# Design review: a minibinder for an EFCAB10-like protein

The binder covered a mostly helical surface, with hydrophobic side chains bordered by charged and polar ones, on a braconid wasp protein similar to human EFCAB10 (EF-hand calcium-binding domain-containing protein 10), or possibly one domain of it. All structures and binding changes here were predicted by computation, and none was observed experimentally.

Target sequence: MSAQEAGSSKDKSKAPPKTRNYAEVKEDPLDTGLSKGENSQIGGCDSPQQTGNVCPKHKAHEYLTSHKIFELNNYLISHLLIDEPDNPIEYLADLIERCLLFKTGQGPPPLIFTDRHIDGIFQSFDPLHTGSITLDQYNTAIKLLGIADYNQNPRECVPGKVDKEVFHAEVKKCMINGVEEIIGKNSK

Starting design, 85 residues: GKSAELLKALERFRRIAEGALASIDEEDISEEARRILYEAARETLDDVDAIENSDEDDESEEVLELLLNIISNLSTIILTSSSSN

Predicted structure:
């Protein structure tokens, strides 16, 4: 079974049941040729520096795919930079699998900051462990986590103060929304 | 030789690519996206095979370049696969 994966693919105008022969590959590595590196290539499409070598529909698809690829790759790199794992490749393999499970609704979102990170930033603004921070501290703490789009009018436990539960929930919501925007778990 | 950690990661990469191929005709995606998904999954398997058959160690330039290409193709698989409803 694995040995018949060679050759060129046929046109796939429609998706009938498994009669397509995907084993035939046309030496067109689209996944590695997303807009960035392939513009300098020789031998693929003719004249990558000219606008006529790619049809309008293919060019639009390439643009959208490479934009999302770039965002996803930056997201994966952010995990590496924050966690600094001893074995980056094994870590990435696990992370990618978690991304797929999340996208298919079979796992939690792989968030960049853990509960410990969120608790740590809150504690830095509440060293006396009172359980709340000011609205100014709330805004500052969320921005330190790199979150730009968040609820700037949170529920206040007393006027001018936000408790840990509200802070934690908002940070989690924002991180989940961020990964959904990149990966596209569209359960709703 | 290759470390146990690398070999375990390669197993995961292979499983992801094989899973994508096993369900590819049932994915609710455009035909262009289906072709892209197929090629990403196929190339991942080829690169995994190339690393496994190489005499190089984990830190060789050849292995690192193949690994980077695998990560790029797996990102494509993530983005091109359909979401759960």
């Amino acid at each position: 079974m694995s040995a018949q994966e060679a050759g060129s693919s046929k046109d796939k105008s429609k998706a009938p049941p498994k009669t397509r022969n995907y084993a035939e590959v046309k030496e067109d590595p689209l996944d590695t040729g997303l807009s960035k590196g392939e513009n300098s290539q020789i031998g693929g499409c003719d004249s990558p520096q000219q606008t006529g070598n790619v049809c309008p529909k293919h060019k639009a698809h390439e643009y959208l795919t490479s934009h999302k690829i770039f965002e996803l790759n930056n997201y994966l790199i952010s995990h590496l930079l924050i966690d600094e794992p001893d074995n980056p490749i094994e870590y990435l393999a696990d992370l990618i699998e978690r991304c797929l499970l999340f996208k298919t609704g079979q796992g939690p979102p792989p968030l960049i900051f853990t509960d410990r990170h969120i608790d740590g930033i809150f504690q830095s603004f509440d060293p006396l462990h009172t359980g709340s921070i000011t609205l100014d501290q709330y805004n500052t703490a969320i921005k330190l986590l790199g979150i730009a789009d968040y609820n700037q009018n949170p529920r206040e436990c007393v006027p001018g103060k936000v408790d840990k539960e509200v802070f934690h929930a908002e940070v989690k919501k924002c991180m989940i929304n961020g990964v959904e925007e990149i990966i596209g778990k569209n359960s709703k | 030789g290759k470390s146990a950690e690398l070999l375990k990661a390669l197993e995961r990469f292979r499983r992801i690519a094989e899973g994508a191929l096993a369900s590819i005709d049932e994915e609710d995606i455009s035909e262009e996206a289906r072709r892209i998904l197929y090629e990403a999954a196929r190339e991942t398997l080829d690169d995994v095979d190339a690393i496994e058959n190489s005499d190089e160690d984990d830190e060789s330039e050849e292995v690192l370049e193949l690994l980077l290409n695998i990560i790029s193709n797996l990102s494509t698989i993530i983005l091109t696969s359909s979401s759960s409803n």

At the start, the binder's first helix lay along target residues Asn87 to Leu100. Its third helix met a hydrophobic patch including target Ile69, Leu72 and Ile96, and its tail ran past target Lys103 and Thr104. Each round mutated the working design, the best so far, and was compared with it.

## Round 1: E5N+S81T

The modelled interface improved with E5N+S81T, which entered the working design. In the first helix, Asn5 touched target Asn87 as glutamate had. In the tail, Thr81 kept serine's backbone hydrogen bond to target Lys103 and added contact with Leu100. Threonine's extra methyl group plausibly suited that leucine, though neither mutation was tested alone.

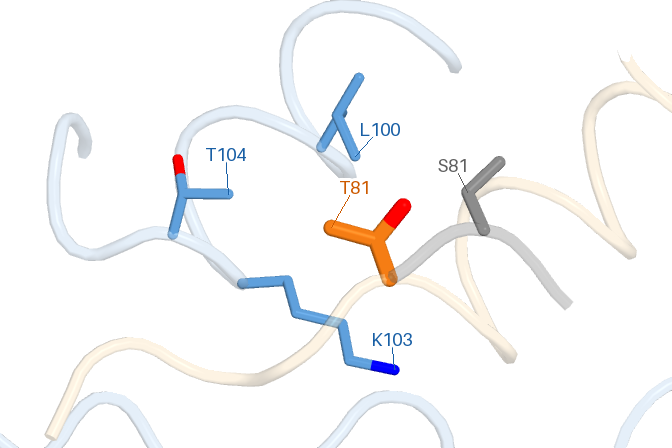
S81T beside target Leu100, Lys103 and Thr104, with the old side chain gray, the new one orange and target residues blue. Each close-up shows one of several predicted models, with close polar atoms joined by dashes; the text follows the consensus of the predictions, so the two can differ.

## Round 2: E43R+T81S

With E43R+T81S, the modelled interface deteriorated. Second-helix position 43 had no steady target contact with either charge. Restoring Ser81 gave up target Leu100, and a salt bridge from binder Lys8 to target Glu90 disappeared as the binder shifted. This supported a role for the threonine methyl without proving it, and Thr81 stayed.

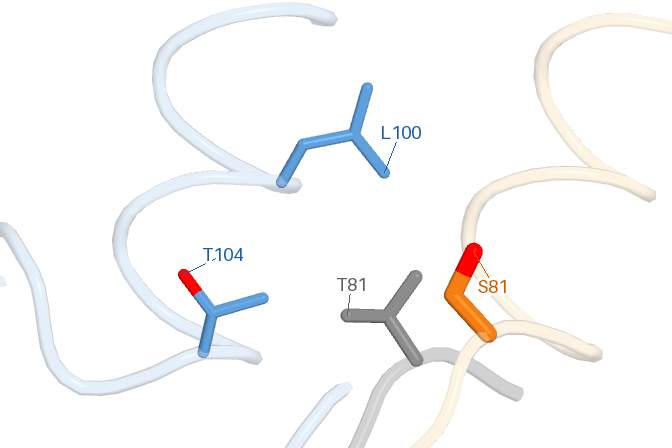
T81S near target Leu100 and Thr104.

## Round 3: E65Y+S84G

E65Y+S84G left the modelled interface essentially unchanged and was not kept. Third-helix position 65 made no lasting contact before or after. Gly84 lost serine's contact with target Thr104 but retained the backbone hydrogen bond to Lys103, an interaction that needs no side chain.

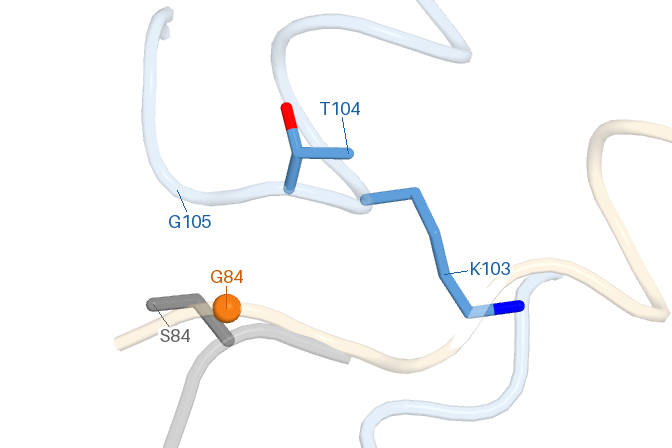
S84G with target Lys103, Thr104 and Gly105.

## Round 4: E32V+L67F

The modelled interface held level under E32V+L67F, so the working design stood. Val32 in the second helix reached target His58, where glutamate had found no steady partner. Phe67 in the third helix added target Leu92 to leucine's contact with Ile89. However, binder Ala9 and Phe13 lost Ile89, so gains and losses may have cancelled.

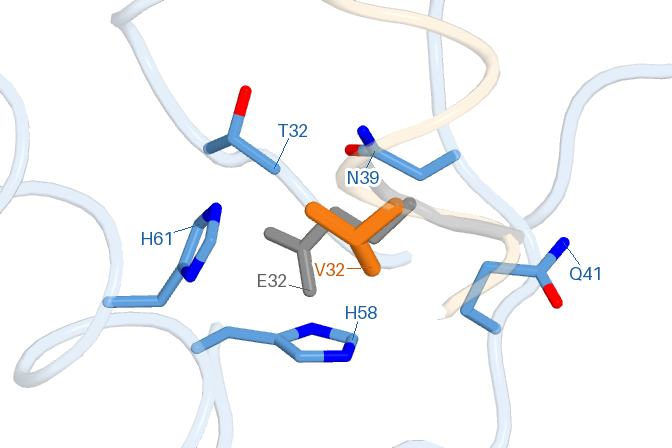
E32V among target residues including His58 and His61.

## Round 5: I16S+S75I

I16S+S75I made little difference to the modelled interface and was set aside. In the first helix, Ile16 had rested against target Glu97, whereas serine only grazed Glu97 and Leu100. In the third, Ile75 traded a hydrogen bond to target Asn73 for hydrophobic contact with Ile69, Leu72 and Leu76. One mutation may have offset the other.

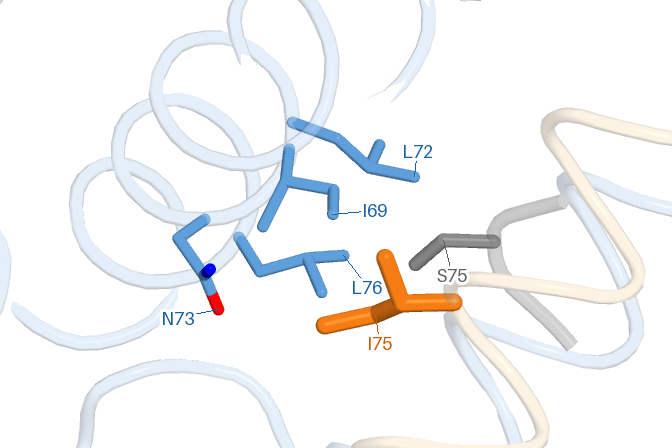
S75I facing target Ile69, Leu72, Asn73 and Leu76.

## Round 6: I16Y+L79Q

After I16Y+L79Q, the modelled interface deteriorated sharply, and both were dropped. Tyr16 extended to target Ile96 and Leu100 and hydrogen-bonded to Glu97 and the Ala93 backbone. Gln79, at the end of the third helix, kept leucine's neighbours, target Lys68, Ile69 and Leu72, and added hydrogen bonds to the Lys68 and Ile182 backbones. Those bonds may not have repaid the cost of placing an amide among hydrophobic groups, or the tyrosine may have been too bulky.

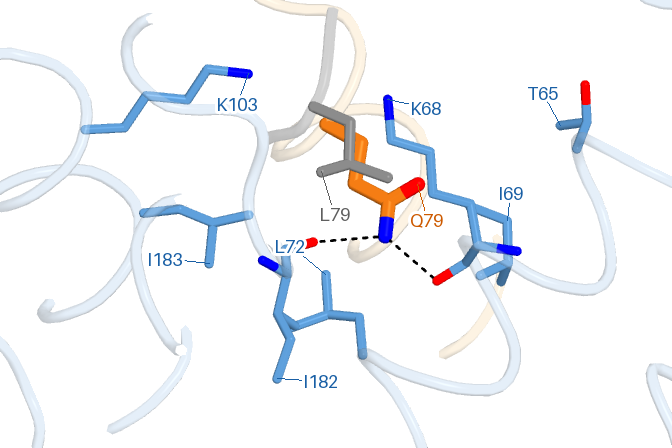
L79Q with target Lys68, Ile69, Leu72 and Ile182.

## Round 7: E43F+S84Q

Under E43F+S84Q the modelled interface stayed about the same, and neither was adopted. Phe43 found target Thr19, which glutamate had not held. Gln84 reproduced serine's backbone bond to target Lys103 and its contact with Thr104, again suggesting that the side chain there mattered little.

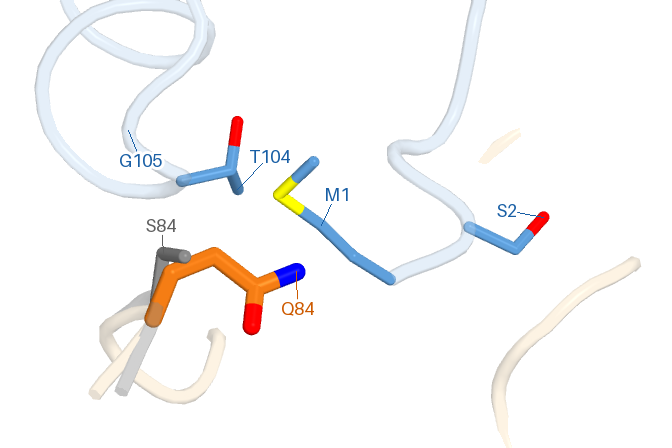
S84Q near target Thr104 and Gly105.

## Round 8: E32D+L79I

E32D+L79I brought no appreciable change in the modelled interface and was not retained. Asp32 merely brushed target His58. Ile79 preserved leucine's contacts with target Lys68, Ile69 and Leu72 and its backbone bond to Lys103, consistent with a site that accepts aliphatic side chains of this size.

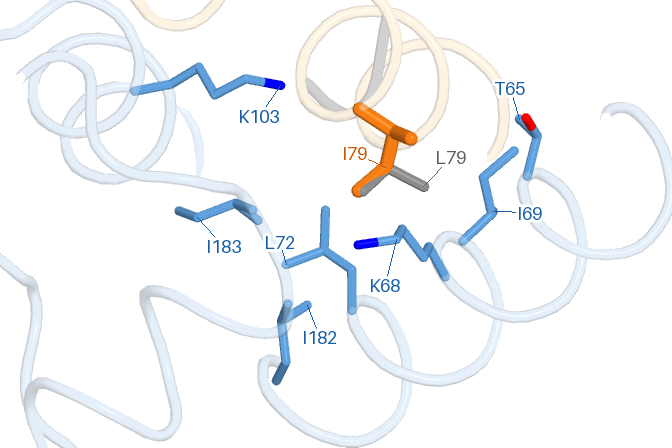
L79I with target Lys68, Ile69, Leu72 and Lys103.

## Round 9: R12Y+R35N

The modelled interface deteriorated severely with R12Y+R35N, and the pair was discarded. The binder could no longer be placed reliably, so its new contacts were unknown. Arg12 in the first helix had lain against target Ala93 and formed salt bridges with Asp94 and Glu97, while Arg35 in the second had no steady partner. Losing the positive charge beside those acids was the likelier cause.

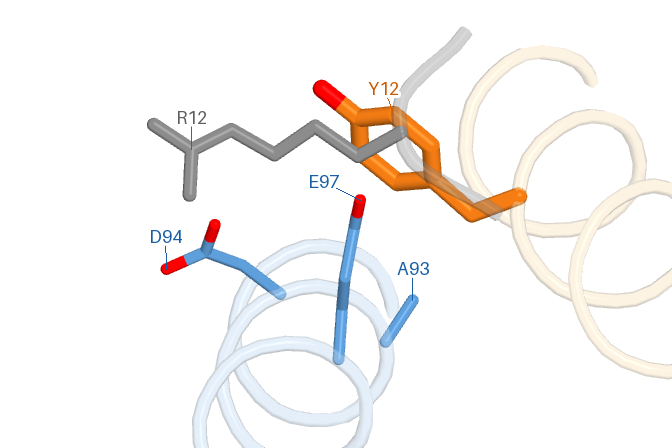
R12Y at target Ala93, Asp94 and Glu97.

## Round 10: N69Q+S72Y

N69Q+S72Y improved the modelled interface, and both third-helix mutations were carried forward. Binder position 69 remained without steady contact. Tyr72 reached target Leu64 and Ile69, which serine had not, and the shifted binder brought its Ala33 against target Tyr63 and its Ile36 against Ala60. The ring's coverage of hydrophobic surface probably helped, although it was not tested alone.

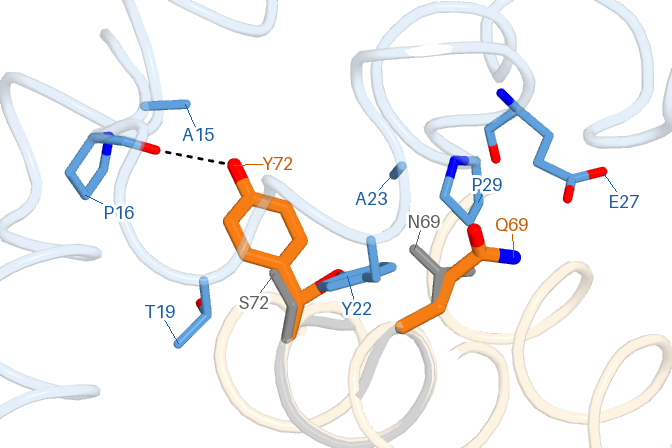
S72Y+N69Q with target residues including Thr19, Tyr22 and Ala23.

## Round 11: E32Q+A33G

With E32Q+A33G, the modelled interface was much as before, and the working design stood. Gln32 turned glutamate's glancing contacts into a hydrogen bond with the target Lys59 backbone and closer contact with Tyr63. Gly33, lacking alanine's methyl, nearly lost that tyrosine, perhaps cancelling any gain.

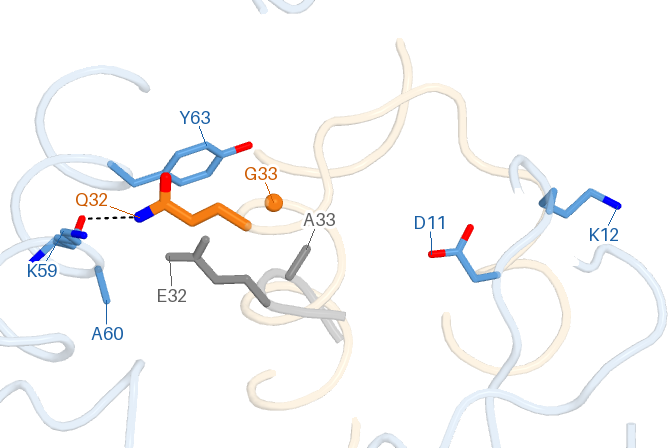
E32Q+A33G near target Lys59, Ala60 and Tyr63.

## Round 12: E39W+L79F

E39W+L79F made the modelled interface deteriorate markedly and was rejected. Trp39 in the second helix met target Val25, Asp28 and Pro29, where glutamate had held nothing. Phe79 kept leucine's partners and added target Lys68, but binder Ser75 lost target Leu72. The ring may have crowded a site suited to leucine or isoleucine, though the tryptophan could also have been responsible.

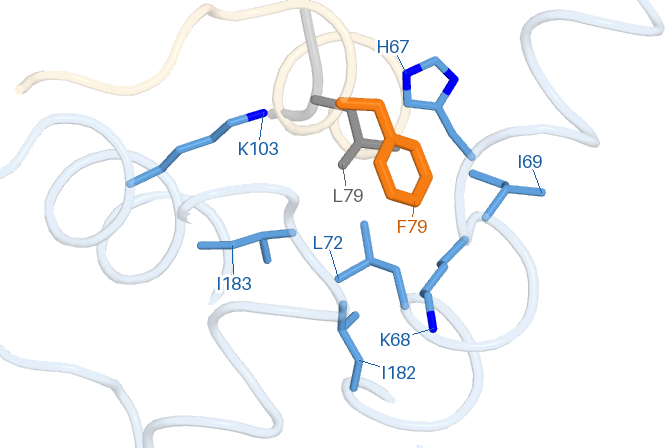
L79F among target His67, Lys68, Ile69 and Leu72.

## Round 13: Y72D+T81Y

The modelled interface deteriorated under Y72D+T81Y, so Tyr72 and Thr81 remained. Asp72 gave up target Leu64 and Ile69 for a hydrogen bond to Asn73, and the second helix lost target Ala60 and Tyr63. Tyr81 spread beyond target Leu100 onto Lys103 and Thr104. Replacing a hydrophobic contact with a carboxylate plausibly hurt, but the bulk at position 81 may have contributed.

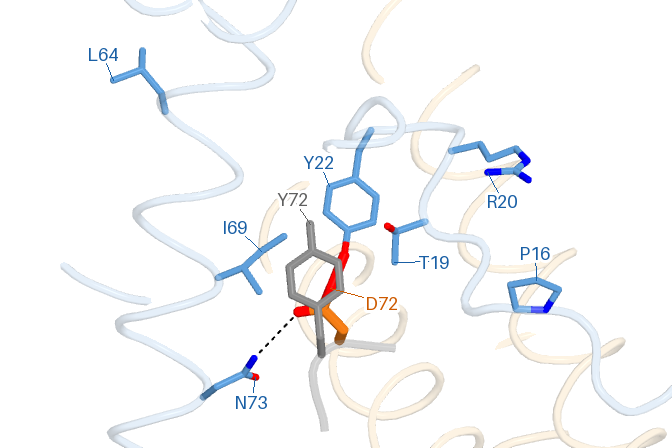
Y72D with target residues including Leu64, Ile69 and Asn73.

## Round 14: I36L+I78M

For I36L+I78M, the modelled interface deteriorated steeply, and the pair was dropped. Leu36 in the second helix left target Ala60 and Tyr63 for His61. Met78 in the third kept isoleucine's contacts with target Leu72, Ile96, Cys99 and Ile183 and added Leu100. Meanwhile binder Ile71 lost target Leu92 and binder Tyr72 lost Leu64, suggesting that the helices sat less well.

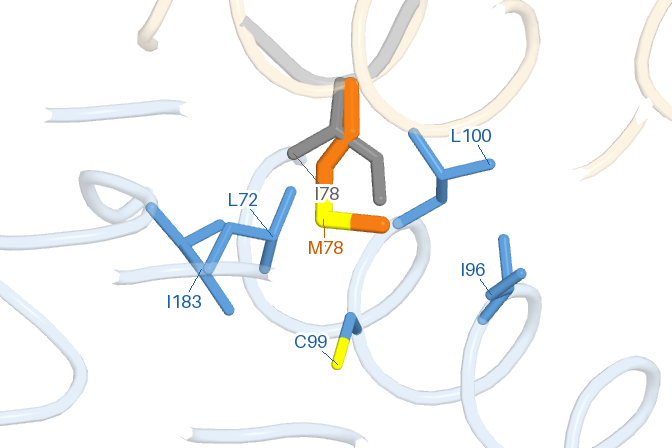
I78M amid target Leu72, Ile96, Cys99, Leu100 and Ile183.

## Round 15: I29V+I78M

I29V+I78M caused the modelled interface to deteriorate and was not kept. Loop position 29 had no steady target contact in either form. Met78 again added target Leu100, and the second helix again lost Ala60 and Tyr63. Two setbacks with different partners pointed to methionine, perhaps because its long, flexible chain fitted the pocket less well than a branched one.

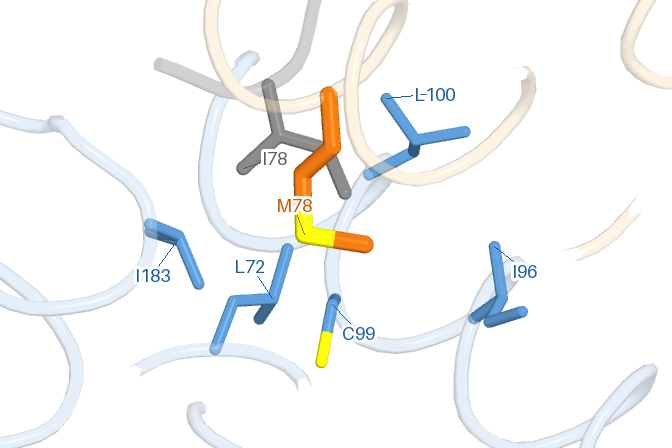
I78M surrounded by target Leu72, Ile96, Cys99, Leu100 and Ile183.

## Round 16: L6Q+E31F

The modelled interface barely changed with L6Q+E31F, and neither was taken up. Gln6 in the first helix lost leucine's faint contact with target Ile89, while second-helix position 31 had no steady partner before or after. Both appeared peripheral to the interface.

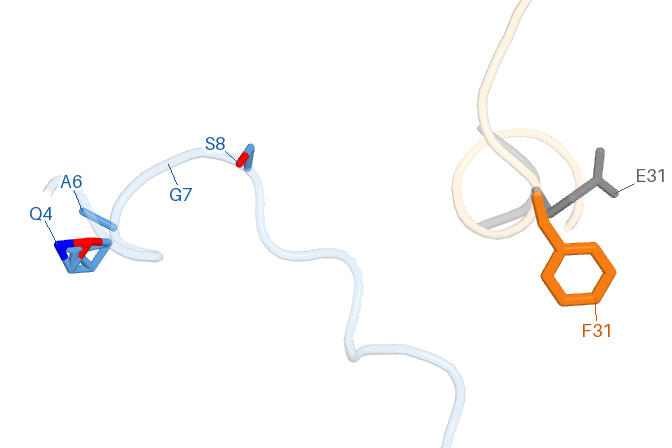
E31F with target Gln4, Ala6, Gly7 and Ser8.

## Round 17: L74A+I78V

With L74A+I78V the modelled interface improved, and both entered the working design. Ala74 in the third helix still touched target Ile96. Val78 exchanged Ile96 for Leu100 while keeping target Leu72, Cys99, Ile183 and the backbone bond to Lys103. Binder Lys8 and Ala9 gained target Glu90, although contacts from binder Phe13 to Ile89 and Ile71 to Leu92 were lost. Smaller side chains may have let the helix settle better, but their effects were not separated.

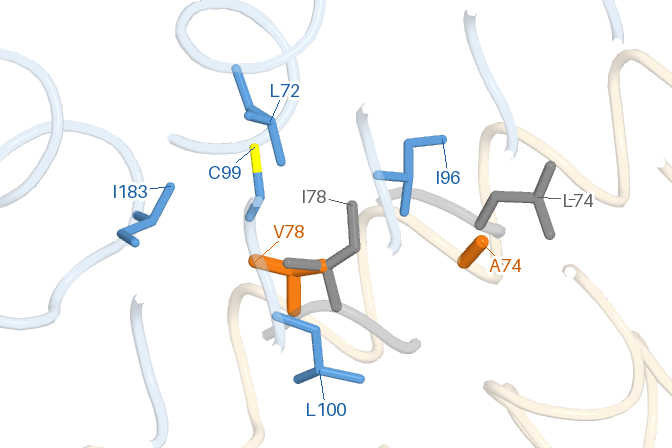
L74A+I78V against target Leu72, Ile96, Cys99, Leu100 and Ile183.

## Round 18: A9M+N73D

A9M+N73D led the modelled interface to deteriorate and was discarded. Met9 in the first helix touched target Ile89 and Glu90 as alanine had, but binder Asn5 lost target Asn87 and binder Lys8 lost Glu90. Binder position 73 made no steady contact either way. The longer methionine may have pushed the start of the helix away.

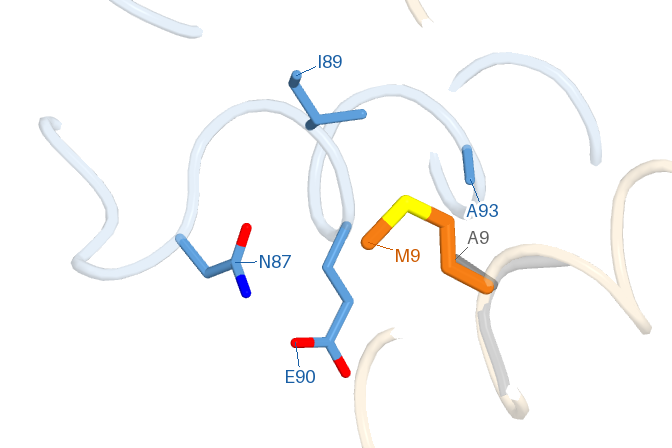
A9M beside target Asn87, Ile89, Glu90 and Ala93.

## The resulting design

The best design came from round 17 and carried E5N+N69Q+S72Y+L74A+I78V+S81T. Its modelled interface was confidently predicted and greatly improved over the start.

Final sequence: GKSANLLKALERFRRIAEGALASIDEEDISEEARRILYEAARETLDDVDAIENSDEDDESEEVLELLLQIIYNASTIVLTTSSSN

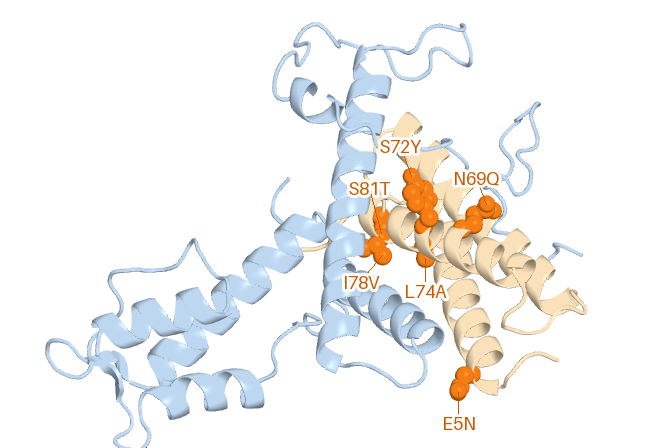
The final complex, with the target pale blue, the binder pale orange and side chains that differ from the start as orange spheres.

## What this target wants from a binder

On the binder's first helix, the predictions favored Arg12 facing target Asp94 and Glu97. Binder Lys8 and Arg15 formed further salt bridges with Glu90 and Glu97, and a small residue at position 9 appeared to suit the approach to target Ile89.

On the third helix, they favored compact hydrophobic residues: Ala74 against target Ile96, Val78 among Leu72, Cys99, Leu100 and Ile183, and leucine or isoleucine at position 79 beside Ile69 and Leu72. The larger Tyr72 appeared useful against target Ile69. In the tail, they favored Thr81 against target Leu100, with backbone bonds to Lys103 and a tolerant position 84.

The predictions argued against removing Arg12, and against methionine at 9 or 78, glutamine or phenylalanine at 79, and aspartate at 72, though each was tested alongside another mutation. Added contacts on the second helix never brought a predicted gain when that helix itself was mutated, and throughout, fit appeared to matter more than side-chain size or extra hydrogen bonds.